Interviewer: The target is the UPF0235 protein DW355_17300 from Betaproteobacteria.

Target sequence: MDRNPAQAHHAPAPSFLHPQKDGSVLVDIRVMPNASTTQIQGLFDGALAVRLHAPPVDGKANEALRIWLARTLGIPKSGVSLLHGTSARRKQLRVASQVATEADWAQLKVPGPSSSN

Starting nanobody, numbered sequentially like the target: QVQLQESGGGLVQPGGSLRLSCAASGRTFRLYSMGWFRQAPGKGREFVASITRGRGITDYTDSVKGRFTISRDNAKNTMYLQMNNLKPEDTATYYCARTRTTVTGEYLVTEEHWGQGTQVTVSS

Co-folded model of the target and the binder:
């Protein structure tokens, strides 16, 4: 119990969140298709596993994911963009610096193991 | 802004229990992540427990894990803190607040999102 006391130090960011020097945050998401509703499933290979409900049309899944992330964090859609993974299940989204500080990052917490979700 | 009113504090013996309530005004309560914080005399305000909007994911400071349970009832616009096995070191003014969390897990409260506070005193 080294120095200090009563104050908690911050924890490292979760494996799927990458704060950048410019203040933006990169979000690694592994998409799981064929969901009836979009929801967080857990972790997969360091990425946030998300079951995604989206129409089977080019680009619509990516747009649905972008909108879902913005709404989940409580920020405008314009602050979220797809950076990598247009055609891949593993995608990287970017949350712009001007909205990253207003986001509620606890909304991306993963349910604990053996939870009955 | 939402207005918050805590209740349920009081004087209790060590080992006893109390249930705090935090009533929120308005119909937007379900849209907020909420938390309990406490401030003992001469100390800063510290995090106790939180519950997210939507999925209701909870978090607790280590010293209360297993003893305190946070919950919410969106239909009643109310958050609760069930405090069991109370100890003298739990003595504090308890505040509810609308919260959000940074990337590193620190809890932030905008200044106008605090409740009024309710006193909990644990003494033999």
């Amino acid at each position: 119990m080294d120095r200090n006391p009563a104050q908690a130090h911050h924890a490292p960011a979760p494996s799927f969140l990458h704060p950048q020097k410019d203040g933006s945050v990169l979000v690694d998401i592994r998409v799981m298709p064929n969901a009836s509703t979009t929801q967080i499933q857990g972790l997969f290979d360091g990425a946030l596993a998300v079951r995604l409900h989206a129409p089977p049309v080019d680009g619509k899944a990516n747009e649905a994911l972008r909108i879902w992330l913005a709404r989940t964090l409580g920020i405008p859609k314009s602050g979220v963009s797809l950076l990598h993974g247009t055609s891949a299940r593993r995608k990287q989204l970017r949350v712009a610096s001007q909205v990253a500080t207003e986001a509620d990052w606890a909304q991306l917490k993963v349910p604990g193991p053996s939870s009955s979700n | 802004q939402v207005q918050l009113q805590e209740s349920g504090g009081g004087l209790v013996q060590p080992g006893g229990s109390l249930r705090l309530s935090c009533a929120a005004s308005g119909r937007t309560f379900r849209l907020y992540s909420m938390g309990w914080f406490r401030q003992a005399p001469g100390k800063g305000r510290e995090f106790v427990a939180s519950i997210t909007r939507g999925r209701g994911i909870t978090d607790y400071t280590d010293s209360v894990k297993g003893r305190f349970t946070i919950s919410r009832d969106n239909a009643k616009n109310t958050m609760y803190l069930q405090m069991n096995n109370l100890k003298p070191e739990d003595t504090a003014t308890y505040y509810c607040a609308r919260t959000r969390t940074t990337v590193t897990g620190e809890y932030l409260v905008t200044e106008e999102h605090w409740g009024q506070g309710t006193q909990v005193t644990v003494s033999s």

Designer: All structures and binding outcomes here are computational estimates, not measurements.

Interviewer: Is the candidate with T to I at position 99 and E to G at position 106 predicted to bind more weakly or more strongly than the starting template?

Designer: Far more weakly, by prediction. In CDR3, T99 grazes target D104 and E106 rests against target H10. The candidate has no reliably predicted placement, and neither mutation can be singled out.

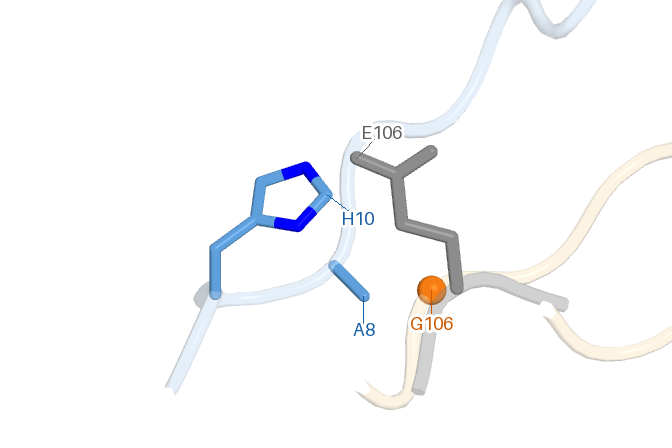
E to G at position 106 near target A8 and H10, with the old side chain gray, the new orange and target residues blue. Each close-up shows one of several predicted models, with close polar atoms joined by dashes; the text counts only contacts that most of the models share.

Interviewer: With T to L at position 52 and E to L at position 106, is the modelled complex more or less stable?

Designer: About equally stable, by prediction. In CDR2, L52 presses against target A106 and Q107, which threonine only brushes. But the binder shifts, L106 trades target H10 for faint contacts nearby, and I57 leaves target K109. Gains and losses may cancel.

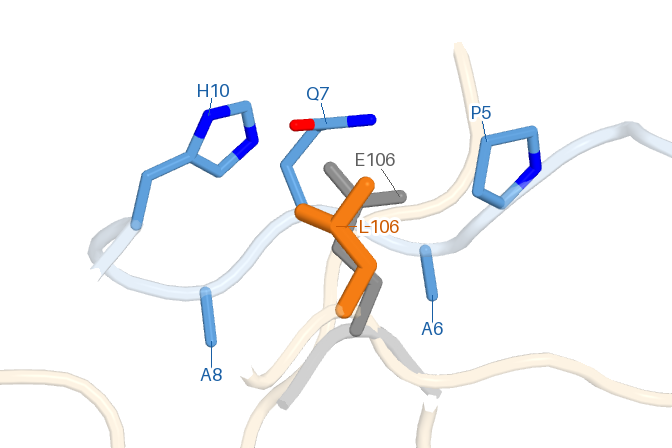
E to L at position 106, with target P5 through A8 and H10.

Interviewer: Say we put in Y to D at position 107. Gain, loss or no real change?

Designer: A predicted loss. This CDR3 tyrosine lightly touches target K109. Aspartate could in principle pair with that lysine, but makes no lasting contact, and a new hydrogen bond from binder D62 to target H9 doesn't compensate.

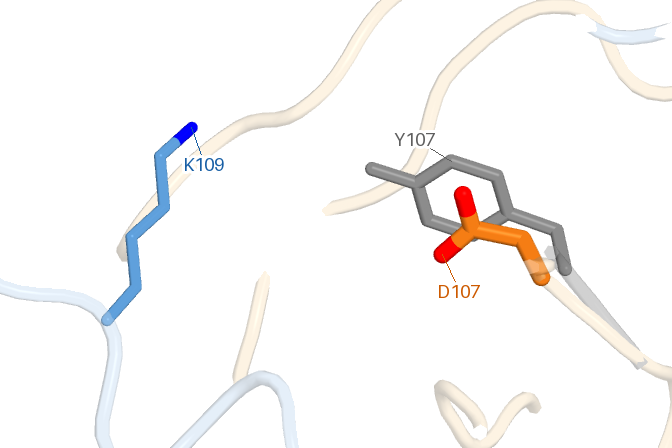
Y to D at position 107, with target K109.

Interviewer: Would S to N at position 33, with T to A at position 104, be preferred?

Designer: No, neither design is predicted to bind better. In CDR1, asparagine keeps serine's hydrogen bonds to target D104 and Q107. In CDR3, position 104 loses its backbone bond to target A11. The binder shifts, gaining a salt bridge from R53 to target D104 but losing other bonds.

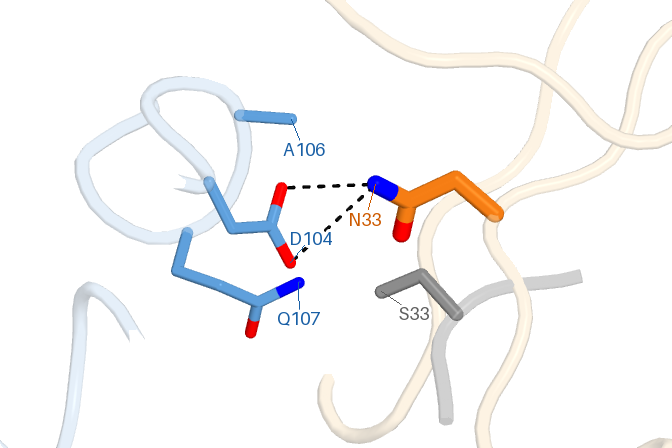
S to N at position 33, with target D104, A106 and Q107.

Interviewer: Any expected binding benefit from G to S at position 54?

Designer: Yes, a predicted benefit, and this becomes the template. The CDR2 glycine has no stable contact, while serine just reaches target Q107. That touch explains little, though serine may also steady the loop.

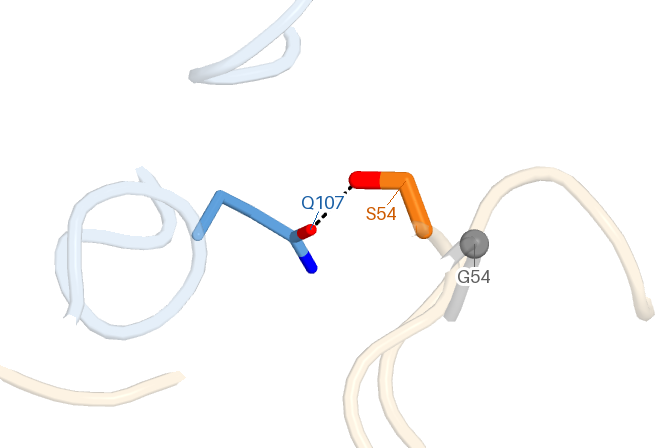
G to S at position 54, with target Q107.

Interviewer: Is the candidate with V to I at position 103 and T to P at position 104 expected to bind more weakly or more strongly?

Designer: Much more weakly, the predictions suggest, with no dependable placement. V103 in CDR3 nestles against target L17, V25 and W105, and T104 makes a backbone bond to target A11. Isoleucine might crowd that hydrophobic patch, or proline might distort the loop.

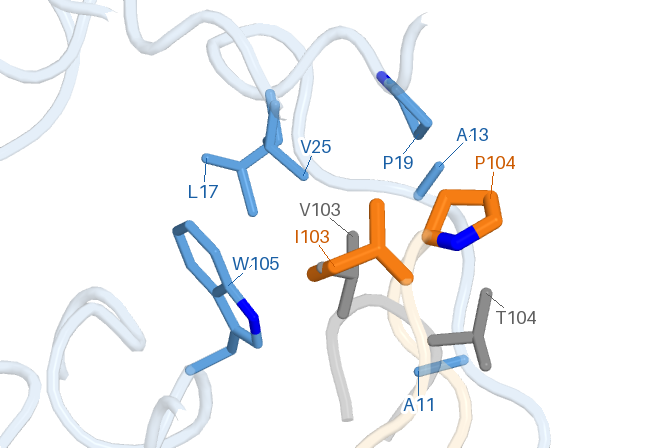
V to I at position 103 and T to P at position 104, with target A11, A13, L17, P19, V25 and W105.

Interviewer: With R to W at position 53 and I to Q at position 57, is the modelled complex more or less stable?

Designer: About equally stable in the model. Tryptophan keeps contact with target Q107 but drops arginine's hydrogen bonds to the backbone of target R71 and T72. Glutamine only skims target K109 and P111, where isoleucine sits snugly. Those CDR2 contacts seem replaceable.

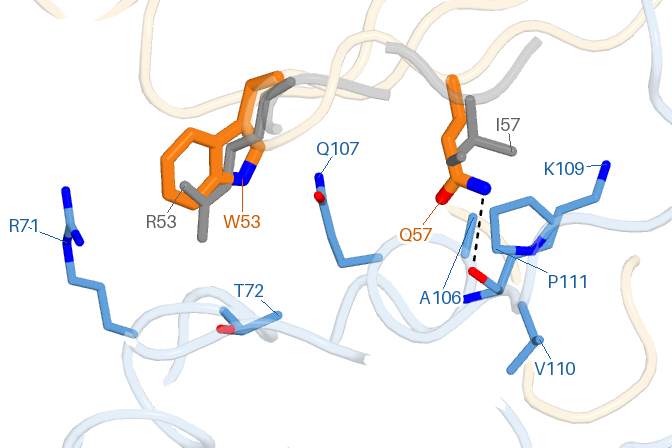
R to W at position 53 and I to Q at position 57, with target R71, T72, A106, Q107 and K109 through P111.

Interviewer: Say we introduce T to V at position 58. What happens to predicted binding?

Designer: No real change is predicted. Neither residue at this CDR2 position holds onto the target, and binder F37 losing contact with target P5 appears to cost little.

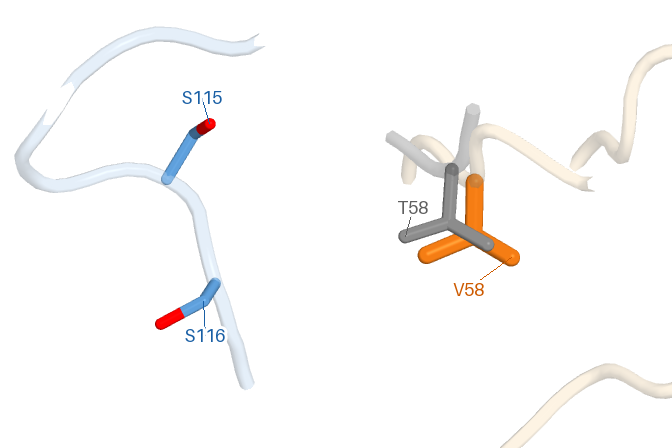
T to V at position 58, with target S115 and S116.

Interviewer: Would R to S at position 53, with Y to I at position 107, be preferred?

Designer: Yes, it's predicted to bind better, and both mutations enter the template. Arginine's bonds to target R71 and T72 go, and S53 instead hydrogen-bonds to target Q107 through backbone and side chain. I107 gives up tyrosine's bond to target K109. The binder shifts, losing the bonds from S33 to target Q107 and T104 to target A11. A small polar residue may suit Q107, but the credit belongs to the pair.

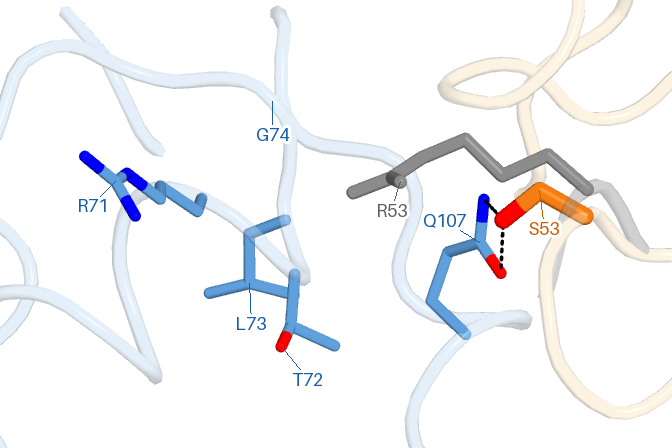
R to S at position 53, with target R71 through G74 and Q107.

Interviewer: Any benefit from T to F at position 101?

Designer: None; it's a predicted liability. Both residues at this CDR3 position make backbone bonds to target D104 and W105 and lie against target A106. Binder D59 loses contact with target H9, while S33 regains its bond to target Q107. The contacts don't clearly explain the loss; the ring may be too bulky.

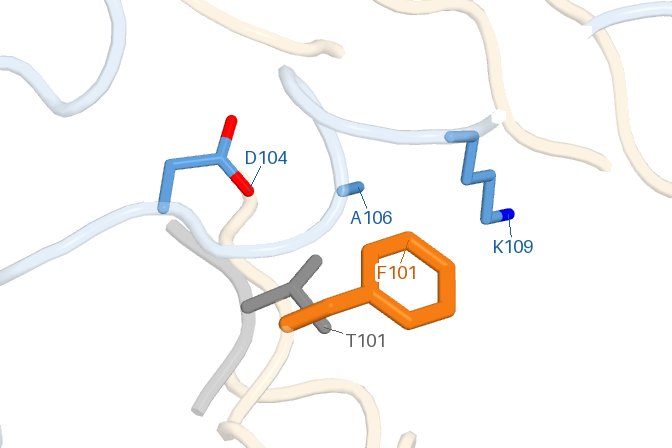
T to F at position 101, with target D104, A106 and K109.

Interviewer: Is the candidate with S to P at position 33 predicted to bind more weakly or more strongly?

Designer: Far more weakly, as modelled. Proline touches target D104 but cannot donate serine's hydrogen bond. The binder moves, and despite new contacts, S53 loses a bond to target Q107, R55 leaves target I40 and I57 leaves target P111. Asparagine kept the D104 bond in a tolerated pair, suggesting a donor matters here.

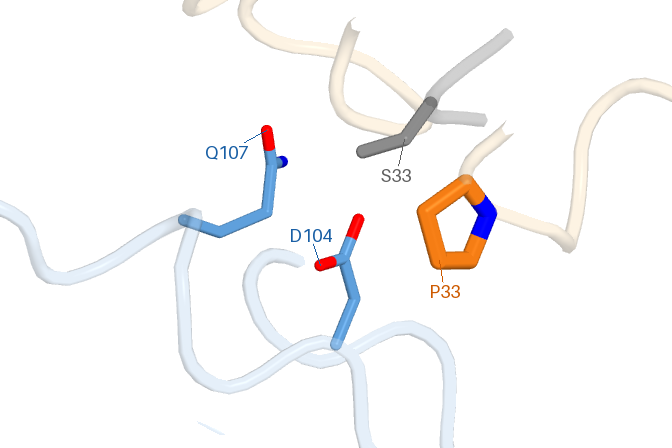
S to P at position 33, with target D104 and Q107.

Interviewer: With R to S at position 100, is the modelled complex more or less stable?

Designer: Less stable, by prediction. This CDR3 arginine hydrogen-bonds to the backbone of target T101 and lies along target E102 and D104. Serine keeps only the D104 contact, probably lacking the reach and positive charge that suit this acidic stretch.

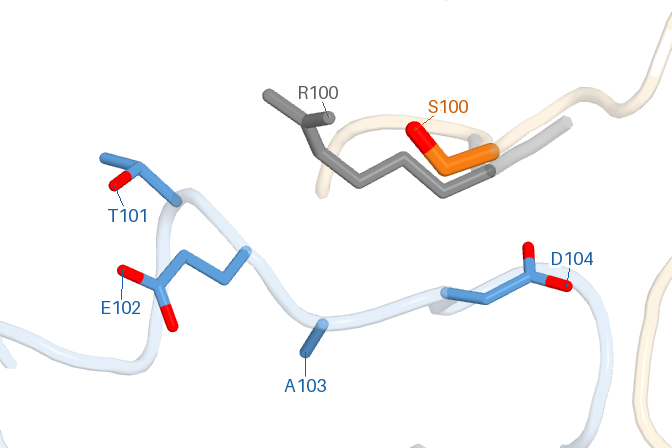
R to S at position 100, with target T101 through D104.

Interviewer: Say we try T to N at position 102. Gain, loss or neither?

Designer: Neither, in the model. Both small polar residues at this CDR3 position merely graze target W105. Elsewhere, S33 regains its bond to target Q107, while binder E111 approaches the like-charged target D2.

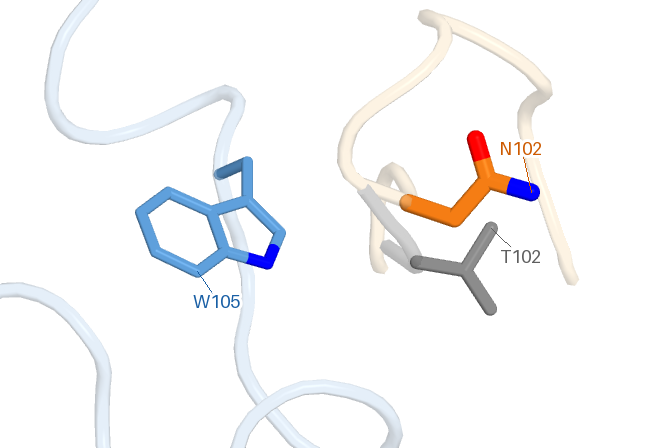
T to N at position 102, with target W105.

Interviewer: Would T to S at position 104 be preferred?

Designer: No, predicted binding is about equal. In this template, T104 no longer has a persistent target contact, and serine adds none.

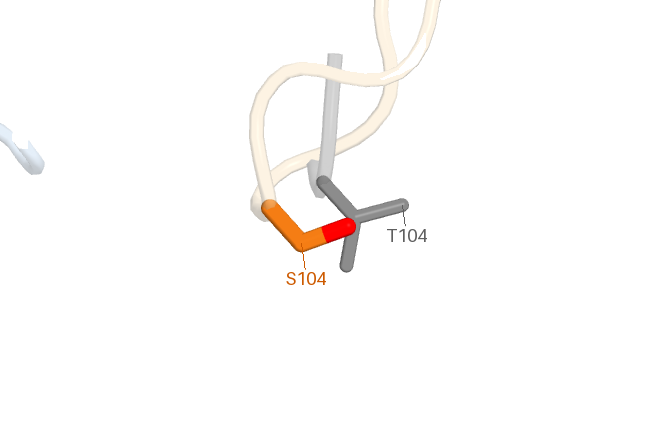
T to S at position 104, with no target residue close enough to draw.

Interviewer: Any benefit from R to N at position 55?

Designer: Yes, a predicted benefit, so it's carried forward. In CDR2, arginine touches target I40 and bonds to the backbone of target Q107 and K109. Asparagine keeps only the K109 bond, but the binder shifts and S54 now hydrogen-bonds to both backbone and side chain of target Q107. The shorter residue may let the loop settle closer.

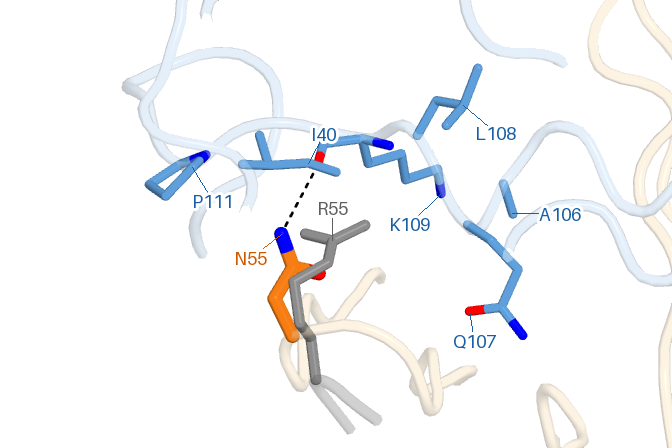
R to N at position 55, with target I40, A106 through K109 and P111.

Interviewer: Which design is best overall?

Designer: That one, with a confidently modelled interface and far better predicted binding than the start. It carries R to S at position 53, G to S at 54, R to N at 55 and Y to I at 107.

Final sequence: QVQLQESGGGLVQPGGSLRLSCAASGRTFRLYSMGWFRQAPGKGREFVASITSSNGITDYTDSVKGRFTISRDNAKNTMYLQMNNLKPEDTATYYCARTRTTVTGEILVTEEHWGQGTQVTVSS

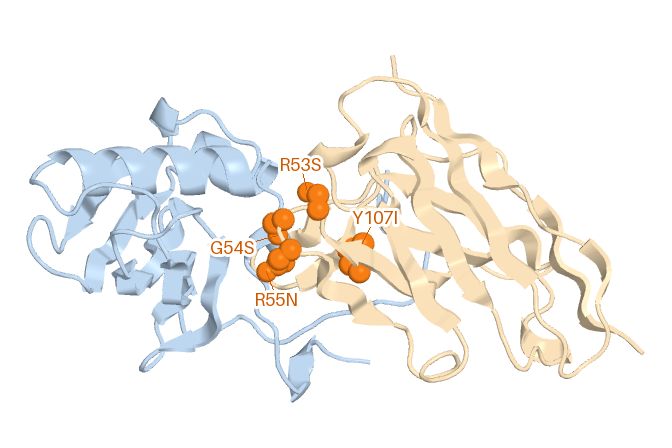
The final complex, with the target pale blue, the binder pale orange and side chains differing from the start as orange spheres.

Interviewer: What does this target want from a binder?

Designer: The predictions favor small polar residues at binder positions 53 to 55, hydrogen-bonding to target Q107 and the K109 backbone, and a donor at 33 for target D104. In CDR3, they favor arginine at 100 along the acidic stretch and compact threonine at 101, whose backbone bonds to target D104 and W105. Binder V103 covers the hydrophobic patch of target L17, P19, V25 and W105, though it is never changed alone. Binder positions 58, 102 and 104 tolerate conservative swaps.

The predictions argue against proline at 33, serine at 100, phenylalanine at 101 and aspartate at 107, and against pairing I99 with G106 or I103 with P104.